The target is a YopX protein domain-containing protein from Bacteroidota.

Target sequence, possibly a single domain: MKNRYFKKFWNETTGDEVTDSWGNSTYYYETDKNLNVLKQVQIFENKKILKYDEHNFEDQYGFLTDQPLEIEDFDDSEISVIDFYEIWK

Starting nanobody, numbered sequentially along the chain: EVQLVESGGGLVQPGGSLRLSCAASGFTISTAYMGWFRQAPGQEREFVAWINVKYGSAYYSDSAKGRFTISRDNAKNTVYLQMNSLKPEDTGVYFCAKLSSHYRPPHGVASWGQGTQVTVSS

The predicted pose of the binder on its target:
């Protein structure tokens, strides 16, 4: 019936020599009802944005999650479609 | 249940080459994201390379670009790191990793191997 939307703060820097200076980040997800990830955004403290979907599913910095989200990790992390698409554009 | 076993490390002179292997068990690598990391004494682990095993696309740290090649062999359930033009600063323990399905590399590691020592000295 409807897609679901999640927000997850990542409270560590990347540990990578290039992206460490970007700071902590927050992940945003659009999933189907089975929690398969359809769209993914990672926003860093320095305002860098990594966006992935089925057409642009990876780059040198990361990839679209190819496994369903585990509800135990995302319990209490659900957000509205409006909140997601303000991030997605 | 997931196990990653690295091999192929050793002592090599500057300018030399080594090929590391990472034999996986407990899962099939064929659709996984796999990576190599390294750690010098007294330092944090640093990203070296990762591969989308399904499509073969590979990505490298700045220090690895042009010298190292990550690859896979699905029939052997194994990932490789070919290291050429080795330098003393490449010395460290090299770890194979199965990358997290939910978070991006390099910090999204689901499973680590035990590591194999690479020593580059003149």

All structures and changes in binding described here were computed, and none was measured.

## Mutant 1: S57Q

For S57Q, in the binder's CDR2, predicted binding was weaker than for the starting design. Glutamine kept the position polar but put its hydrogen-bonding group on a longer arm. Neither the start nor this mutant could be placed reliably on the target, so no contact explained the difference.

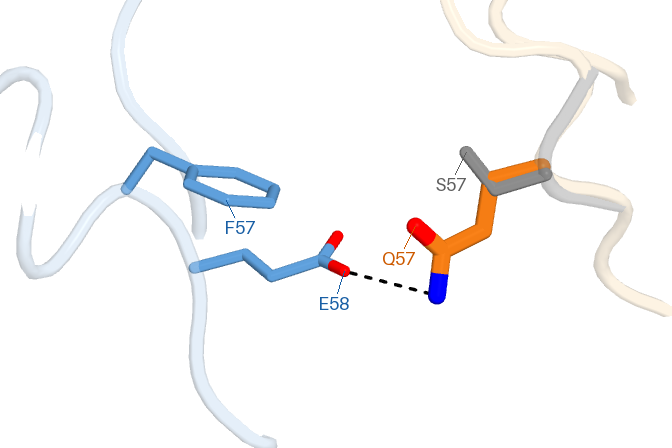
S57Q near target Phe57 and Glu58, with the old binder laid onto the new pose; close-ups show the old side chain in gray, the new one in orange and target residues in blue. The close-ups each come from a single predicted structure, whose polar contacts are dashed; the text goes by what most predictions agree on, which may be fewer bonds.

## Mutant 2: H107F

With H107F installed in CDR3, the nanobody was predicted to be about as good a binder as the start. Phenylalanine preserved a flat ring while giving up histidine's hydrogen-bonding nitrogens. The binding mode stayed uncertain, and the replacement was not kept.

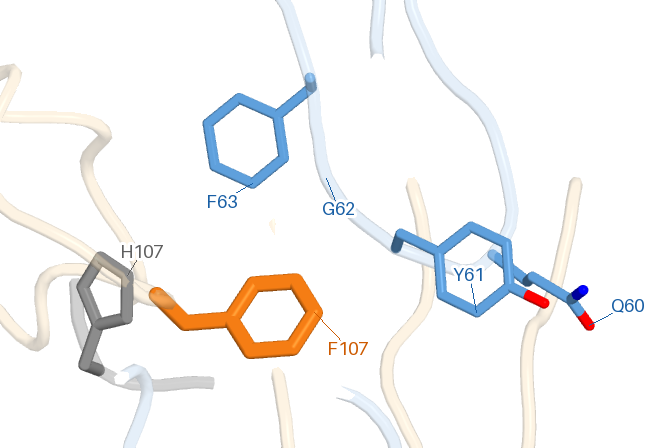
H107F near target Gln60, Tyr61, Gly62 and Phe63, with the old binder laid onto the new pose.

## Mutant 3: R104I

R104I, also in CDR3, amounted to no real change in predicted binding. It traded a long, positively charged side chain for a branched hydrophobic one. Without a dependable structure for either complex, there was no telling whether the charge had a partner. The start remained the best design so far.

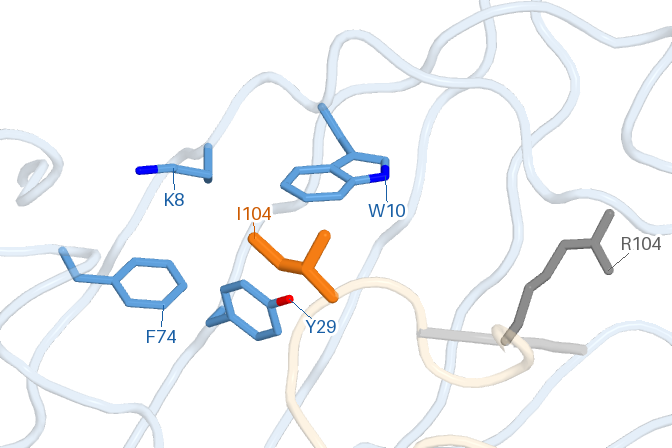
R104I near target Lys8, Trp10, Tyr29 and Phe74, with the old binder laid onto the new pose.

## Mutant 4: N52Y

In the model, N52Y appeared to leave the nanobody worse at binding the target, and it was dropped. A small amide in CDR2 became a bulky aromatic ring. Crowding or the loss of a polar interaction could have been responsible, but the docking was too uncertain to show either.

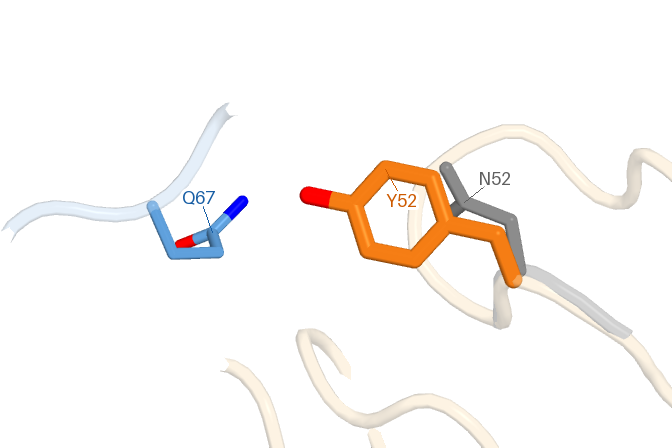
N52Y near target Gln67, with the old binder laid onto the new pose.

## Mutant 5: S57K

The predicted grip of the S57K mutant neither tightened nor loosened, so the serine stayed. Lysine is long and charged, yet it was tolerated where glutamine had not been. Length alone therefore could not explain this CDR2 position, and the unresolved binding mode offered no other answer.

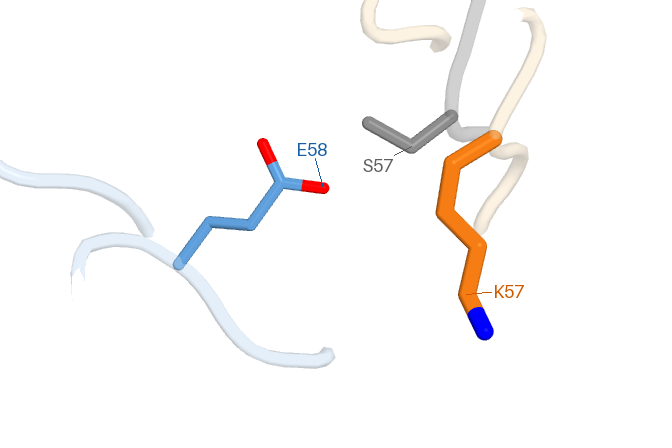
S57K beside target Glu58.

## Mutant 6: Y59N

Upon Y59N, the complex was predicted to form less readily, and the replacement was discarded. Asparagine can still hydrogen bond, but it lacks tyrosine's reach and broad ring. Either might have mattered at this CDR2 position, though there were no trustworthy contacts to check.

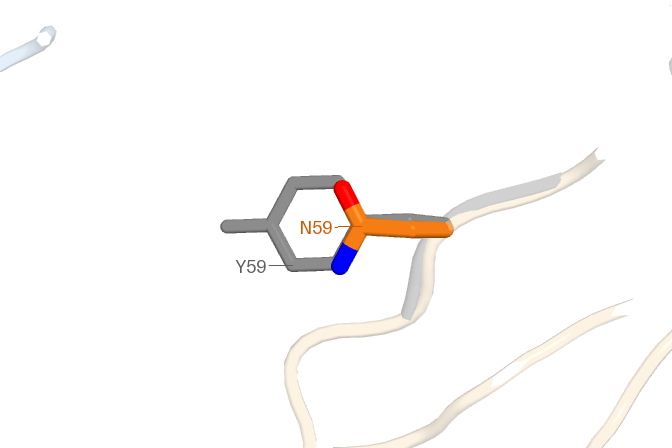
Y59N with the old binder laid onto the new pose and no target residue close enough to draw.

## Mutant 7: W50L and S100Q

For the mutant combining W50L and S100Q, expected binding was weaker than the start's. CDR2 lost a large aromatic surface while CDR3 gained a longer polar side chain. The complex remained poorly defined, and the cost could not be assigned to either replacement. Neither was kept.

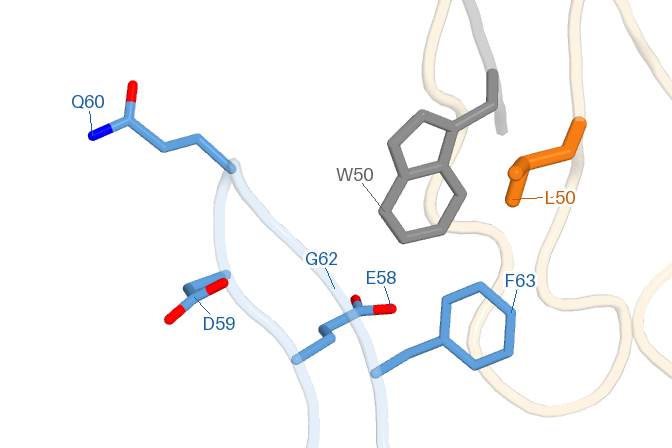
W50L near target Glu58, Asp59, Gln60, Gly62 and Phe63.

## Mutant 8: T31S

With T31S in CDR1, the nanobody came out as a roughly equivalent binder in the prediction. This conservative replacement removed a methyl group and preserved the hydroxyl. It did not settle how the nanobody sat on the target, and it was not carried forward.

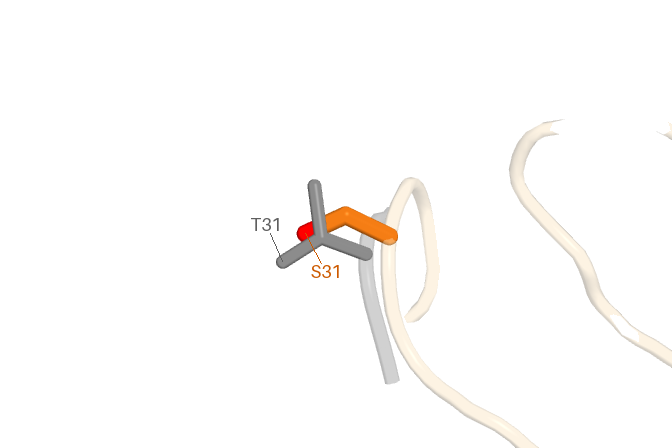
T31S, with no target residue close enough to draw.

## Mutant 9: R104T

R104T left computed binding essentially unchanged, and the arginine was retained. Small, polar threonine thus fared like hydrophobic isoleucine. That suggested the starting design depended little on this CDR3 side chain, although no reliable pose was available to confirm it.

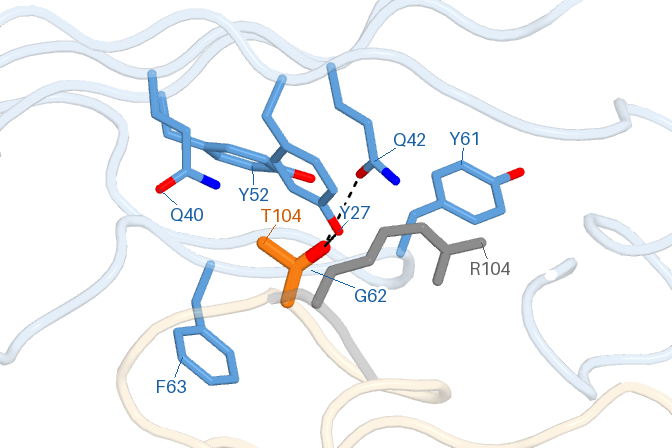
R104T near target Tyr27, Gln40, Gln42, Tyr52, Tyr61, Gly62 and Phe63.

## Mutant 10: Y59T

As modelled, Y59T made the nanobody worse at binding, leaving the start as the best design so far. Threonine supplied a hydroxyl, but much closer to the backbone. Together with Y59N, this hinted that a small polar residue could not stand in for the CDR2 tyrosine. The contacts were again uncertain.

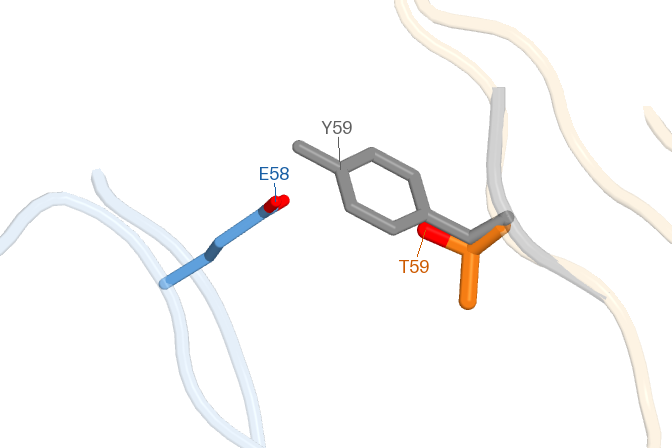
Y59T near target Glu58, with the old binder laid onto the new pose.

## Mutant 11: S101Y and Y103G

S101Y and Y103G together were a predicted improvement on the start, and this mutant became the best design so far. In effect, the pair moved a tyrosine two places along CDR3, and the nanobody now took up a well-defined position on the target.

Binder Tyr101 rested against target Leu69 and hydrogen bonded to target Asp73. Tyrosine suits such a mixed patch, with a ring for the hydrophobic residue and a hydroxyl for the acid. Binder Gly103 made no consistent target contact, but removing a bulky ring there may have helped the loop fit. Since the replacements arrived together, the gain belonged to the pair.

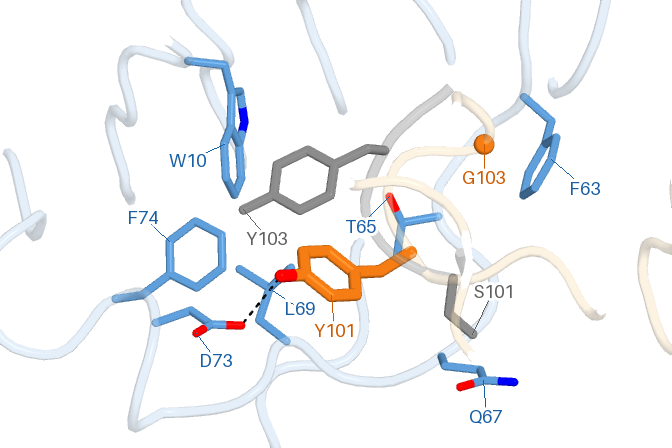
S101Y and Y103G near target Trp10, Phe63, Thr65, Gln67, Leu69, Asp73 and Phe74.

## Mutant 12: N52L and Y101L

Upon N52L and Y101L, the complex was predicted to form far less readily than with the best design so far. Binder Asn52 in CDR2 had hydrogen bonded to target Glu58, and binder Tyr101 in CDR3 had engaged target Leu69 and Asp73. A leucine side chain can offer hydrophobic contact but cannot hydrogen bond to either acid.

The mutant lost its defined pose and was dropped. The missing polar groups were a plausible cause, though the share of each position was unknown.

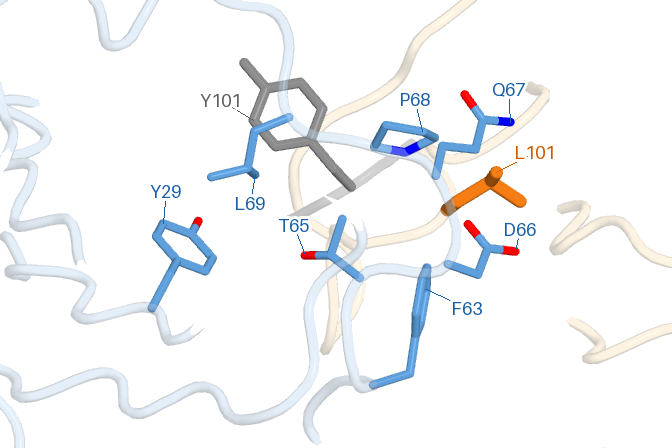
Y101L laid onto the earlier design's pose, near target residues including Tyr29, Phe63, Thr65 and Leu69.

## Mutant 13: S57T

For S57T, expected binding was on par with the best design so far. Binder Ser57 had hydrogen bonded to target Glu58, whereas threonine only grazed that residue despite having its own hydroxyl. The bond therefore seemed dispensable, perhaps because the acid had other CDR2 partners, such as binder Asn52. The serine was kept.

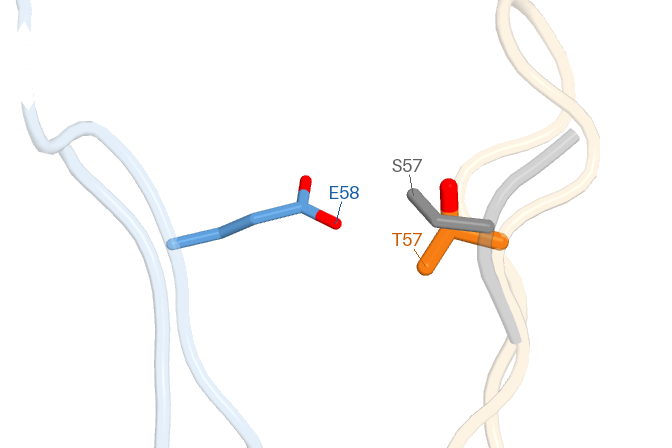
S57T beside target Glu58.

## Mutant 14: W50K and S100H

With W50K and S100H installed, the nanobody was predicted to be an inferior binder, and neither replacement went forward. Binder Trp50 had lain against target Glu58, Gly62 and Phe63, while binder Ser100 had only brushed target Phe63 and Asp66. The mutant could no longer be docked with confidence.

Lysine might look attractive beside a glutamate, but it is a poor substitute for a ring against phenylalanine. Histidine may also have crowded CDR3. As in mutant 7, ring loss at position 50 came with added bulk at position 100, so the explanations could not be separated.

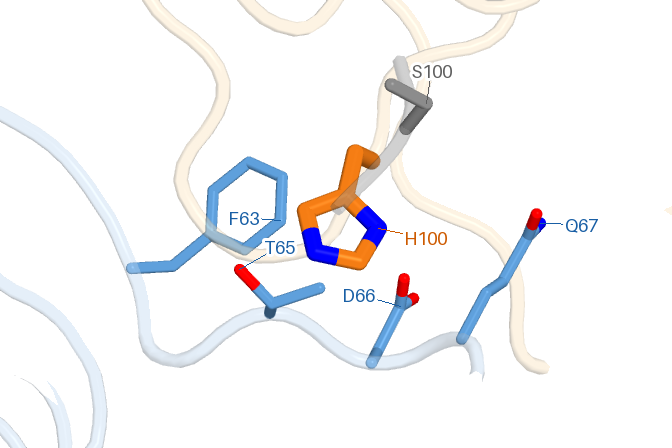
S100H laid onto the earlier design's pose, near target Phe63, Thr65, Asp66 and Gln67.

## Mutant 15: Y55L and S57G

The modelled grip of the mutant carrying Y55L and S57G loosened, and the pair was rejected. In CDR2, binder Tyr55 had leaned on target Phe57, and binder Ser57 had hydrogen bonded to target Glu58. Afterwards, no clear binding mode remained.

Because S57T had lost its hydrogen bond at little cost, the missing aromatic contact was a reasonable suspect. Glycine could also have made the loop too flexible, however, so Y55L could not take the blame alone.

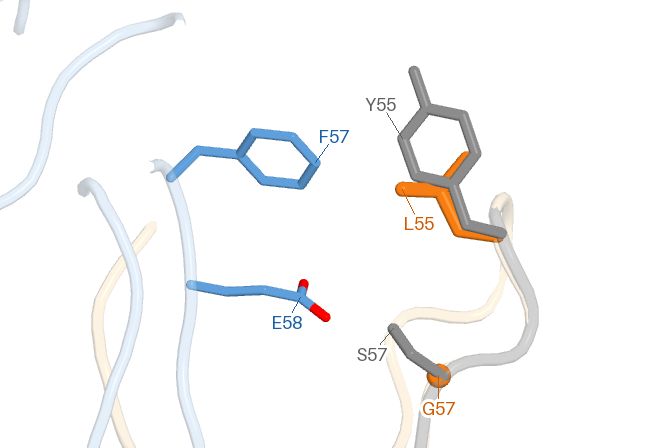
Y55L and S57G laid onto the earlier design's pose, near target Phe57 and Glu58.

## Mutant 16: R104S

In the model, R104S appeared to leave the nanobody no better or worse at binding. Binder Arg104 had made only glancing contact with target Tyr27. The serine hydrogen bonded to target Gln42, and binder His107 gained a hydrogen bond to target Tyr27.

These additions brought no clear benefit, possibly because polar groups must give up bonds to water before bonding to each other. The arginine stayed.

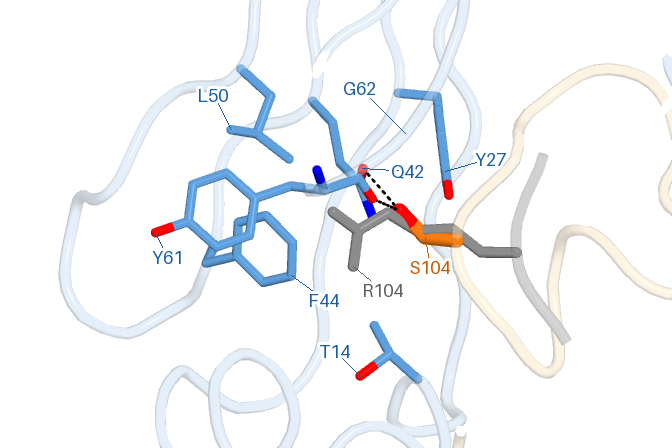
R104S near target residues including Thr14, Tyr27, Gln42 and Tyr61.

## Mutant 17: P105G

The predicted grip of the P105G mutant tightened greatly, making it the best design so far. The CDR3 residue itself did little at the interface: proline had skimmed target Thr13, Thr14 and Gly15, and glycine skimmed target Thr14 and Asp16.

The pose shifted, however. Binder Arg104 now lay against target Asp16 and formed a salt bridge with it, and binder His102 hydrogen bonded to target Tyr27. Binder Asp62 also escaped an unfavorable approach to the similarly charged target Glu17. In exchange, the binder's framework Phe47 lost its backbone hydrogen bond with target Gly15 and its packing against target Asp16.

Proline restricts the backbone, whereas glycine allows angles that other residues rarely adopt. That freedom probably let CDR3 put the neighboring side chains to better use.

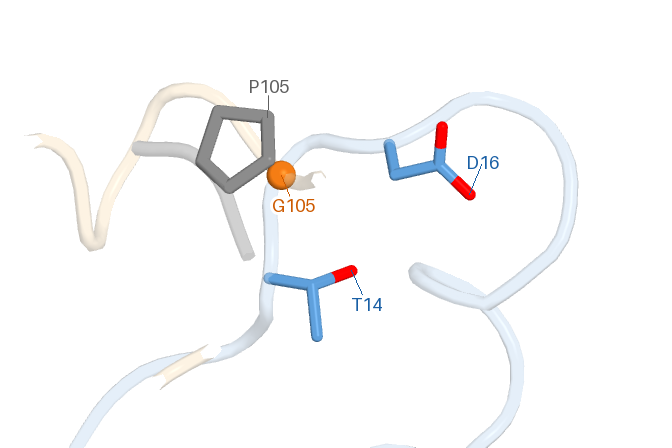
P105G near target Thr14 and Asp16, with the old binder laid onto the new pose.

## Mutant 18: W50F

Upon W50F, the complex was predicted to form far more readily, and this became the best design so far. Binder Trp50 had sat against target Phe63, whereas the phenylalanine met target Gln60. Elsewhere, binder Pro106 lost its packing against target Asp16.

Those contacts did not explain so large a gain. One possibility was that the smaller ring fitted more comfortably between CDR2 and the target loop while still providing a flat hydrophobic face.

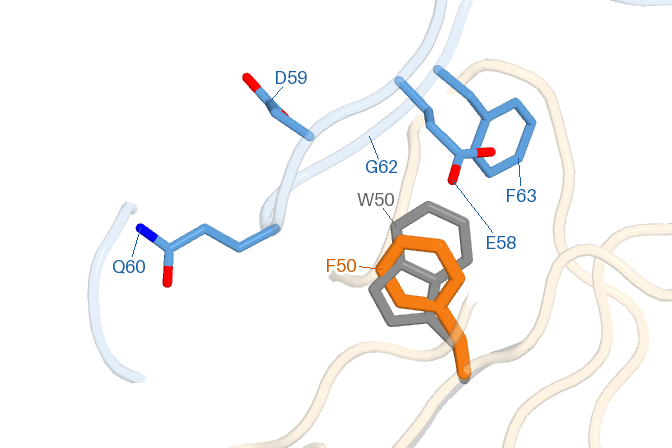
W50F near target Glu58, Asp59, Gln60, Gly62 and Phe63.

## Mutant 19: H107E

For H107E, expected binding was far weaker than for the best design so far, and the histidine was retained. Binder His107 had nestled along target Glu12, Thr13, Thr14 and Gly15. It had hydrogen bonded to the target backbone at Thr13 and Gly15, while its own backbone paired with that of target Thr14.

Glutamate lost those bonds and sat against target Trp10 and Glu12, putting negative charges close together. Binder Phe50 also lost its packing with target Gln60, as did binder Tyr101 with target Tyr27 and Thr65. New contact between binder Tyr33 and target Glu58 did not compensate. Repulsion and lost hydrogen bonds likely unsettled the wider interface. The earlier tolerance of H107F had come in a design with no defined pose, where these bonds may never have formed.

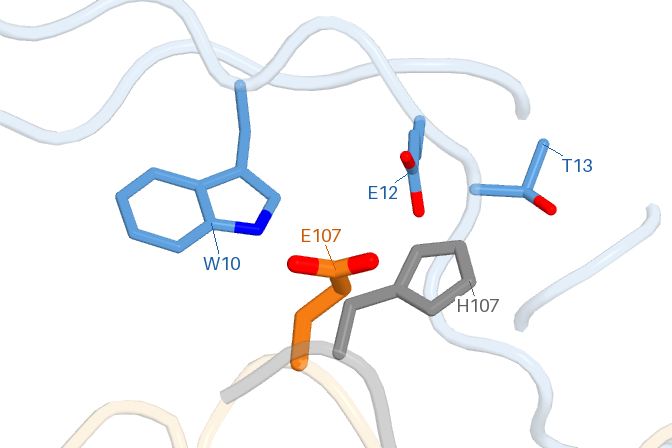
H107E near target Trp10, Glu12 and Thr13, with the old binder laid onto the new pose.

## The overall best design

Mutant 18 ranked highest, with predicted binding far better than the start's and a confidently modelled interface. It carried W50F, S101Y, Y103G and P105G.

Final sequence: EVQLVESGGGLVQPGGSLRLSCAASGFTISTAYMGWFRQAPGQEREFVAFINVKYGSAYYSDSAKGRFTISRDNAKNTVYLQMNSLKPEDTGVYFCAKLSYHGRGPHGVASWGQGTQVTVSS

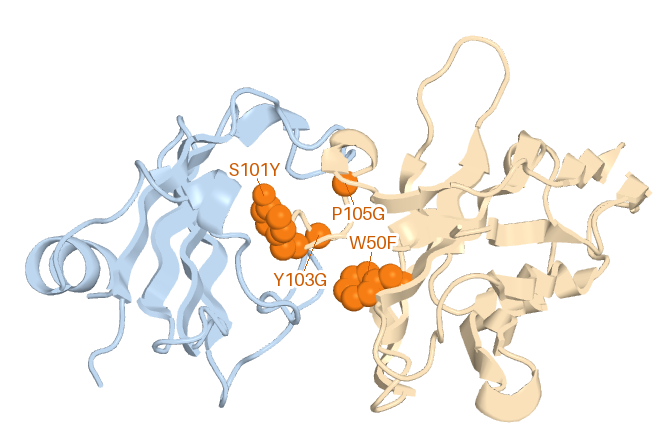
The whole final complex, with the target in pale blue, the binder in pale orange and the side chains that differ from the start as orange spheres.

## What this target wants from a binder

Along the target loop from Phe57 to Phe63, the predictions favored aromatic rings combined with hydrogen-bond donors. Binder Tyr33, Asn52, Ser57 and Tyr59 all bonded to target Glu58, and the last of these also lay along target Glu58 to Gln60. Binder Tyr55 met target Phe57, while binder Tyr33 and Leu99 covered target Phe63. At binder position 50, phenylalanine was strongly preferred to tryptophan.

In CDR3, they favored Tyr101 against target Tyr27 and Thr65, His102 against target Trp10 and Tyr27, and a hydrogen-bonding His107 along target Glu12 to Gly15. Glycines at binder positions 103 and 105 seemed to help through loop shape, although only the latter was tested alone. Binder Arg104 had been replaceable before the pose shifted, but in the final model it paired with target Asp16 and bonded to the target backbone at Gln60 and Tyr61, which argued for a long, positive side chain.

The predictions disfavored glutamate at binder position 107, proline at 105, tyrosine at 52 and small polar residues at 59. With evidence from paired replacements only, they also disfavored removing the ring at 50, 55 or 101, placing leucine at 52 and enlarging Ser100. Added negative charge looked risky near these acidic target loops, and the binder's framework Glu46, which was never varied, still sat close to target Glu17.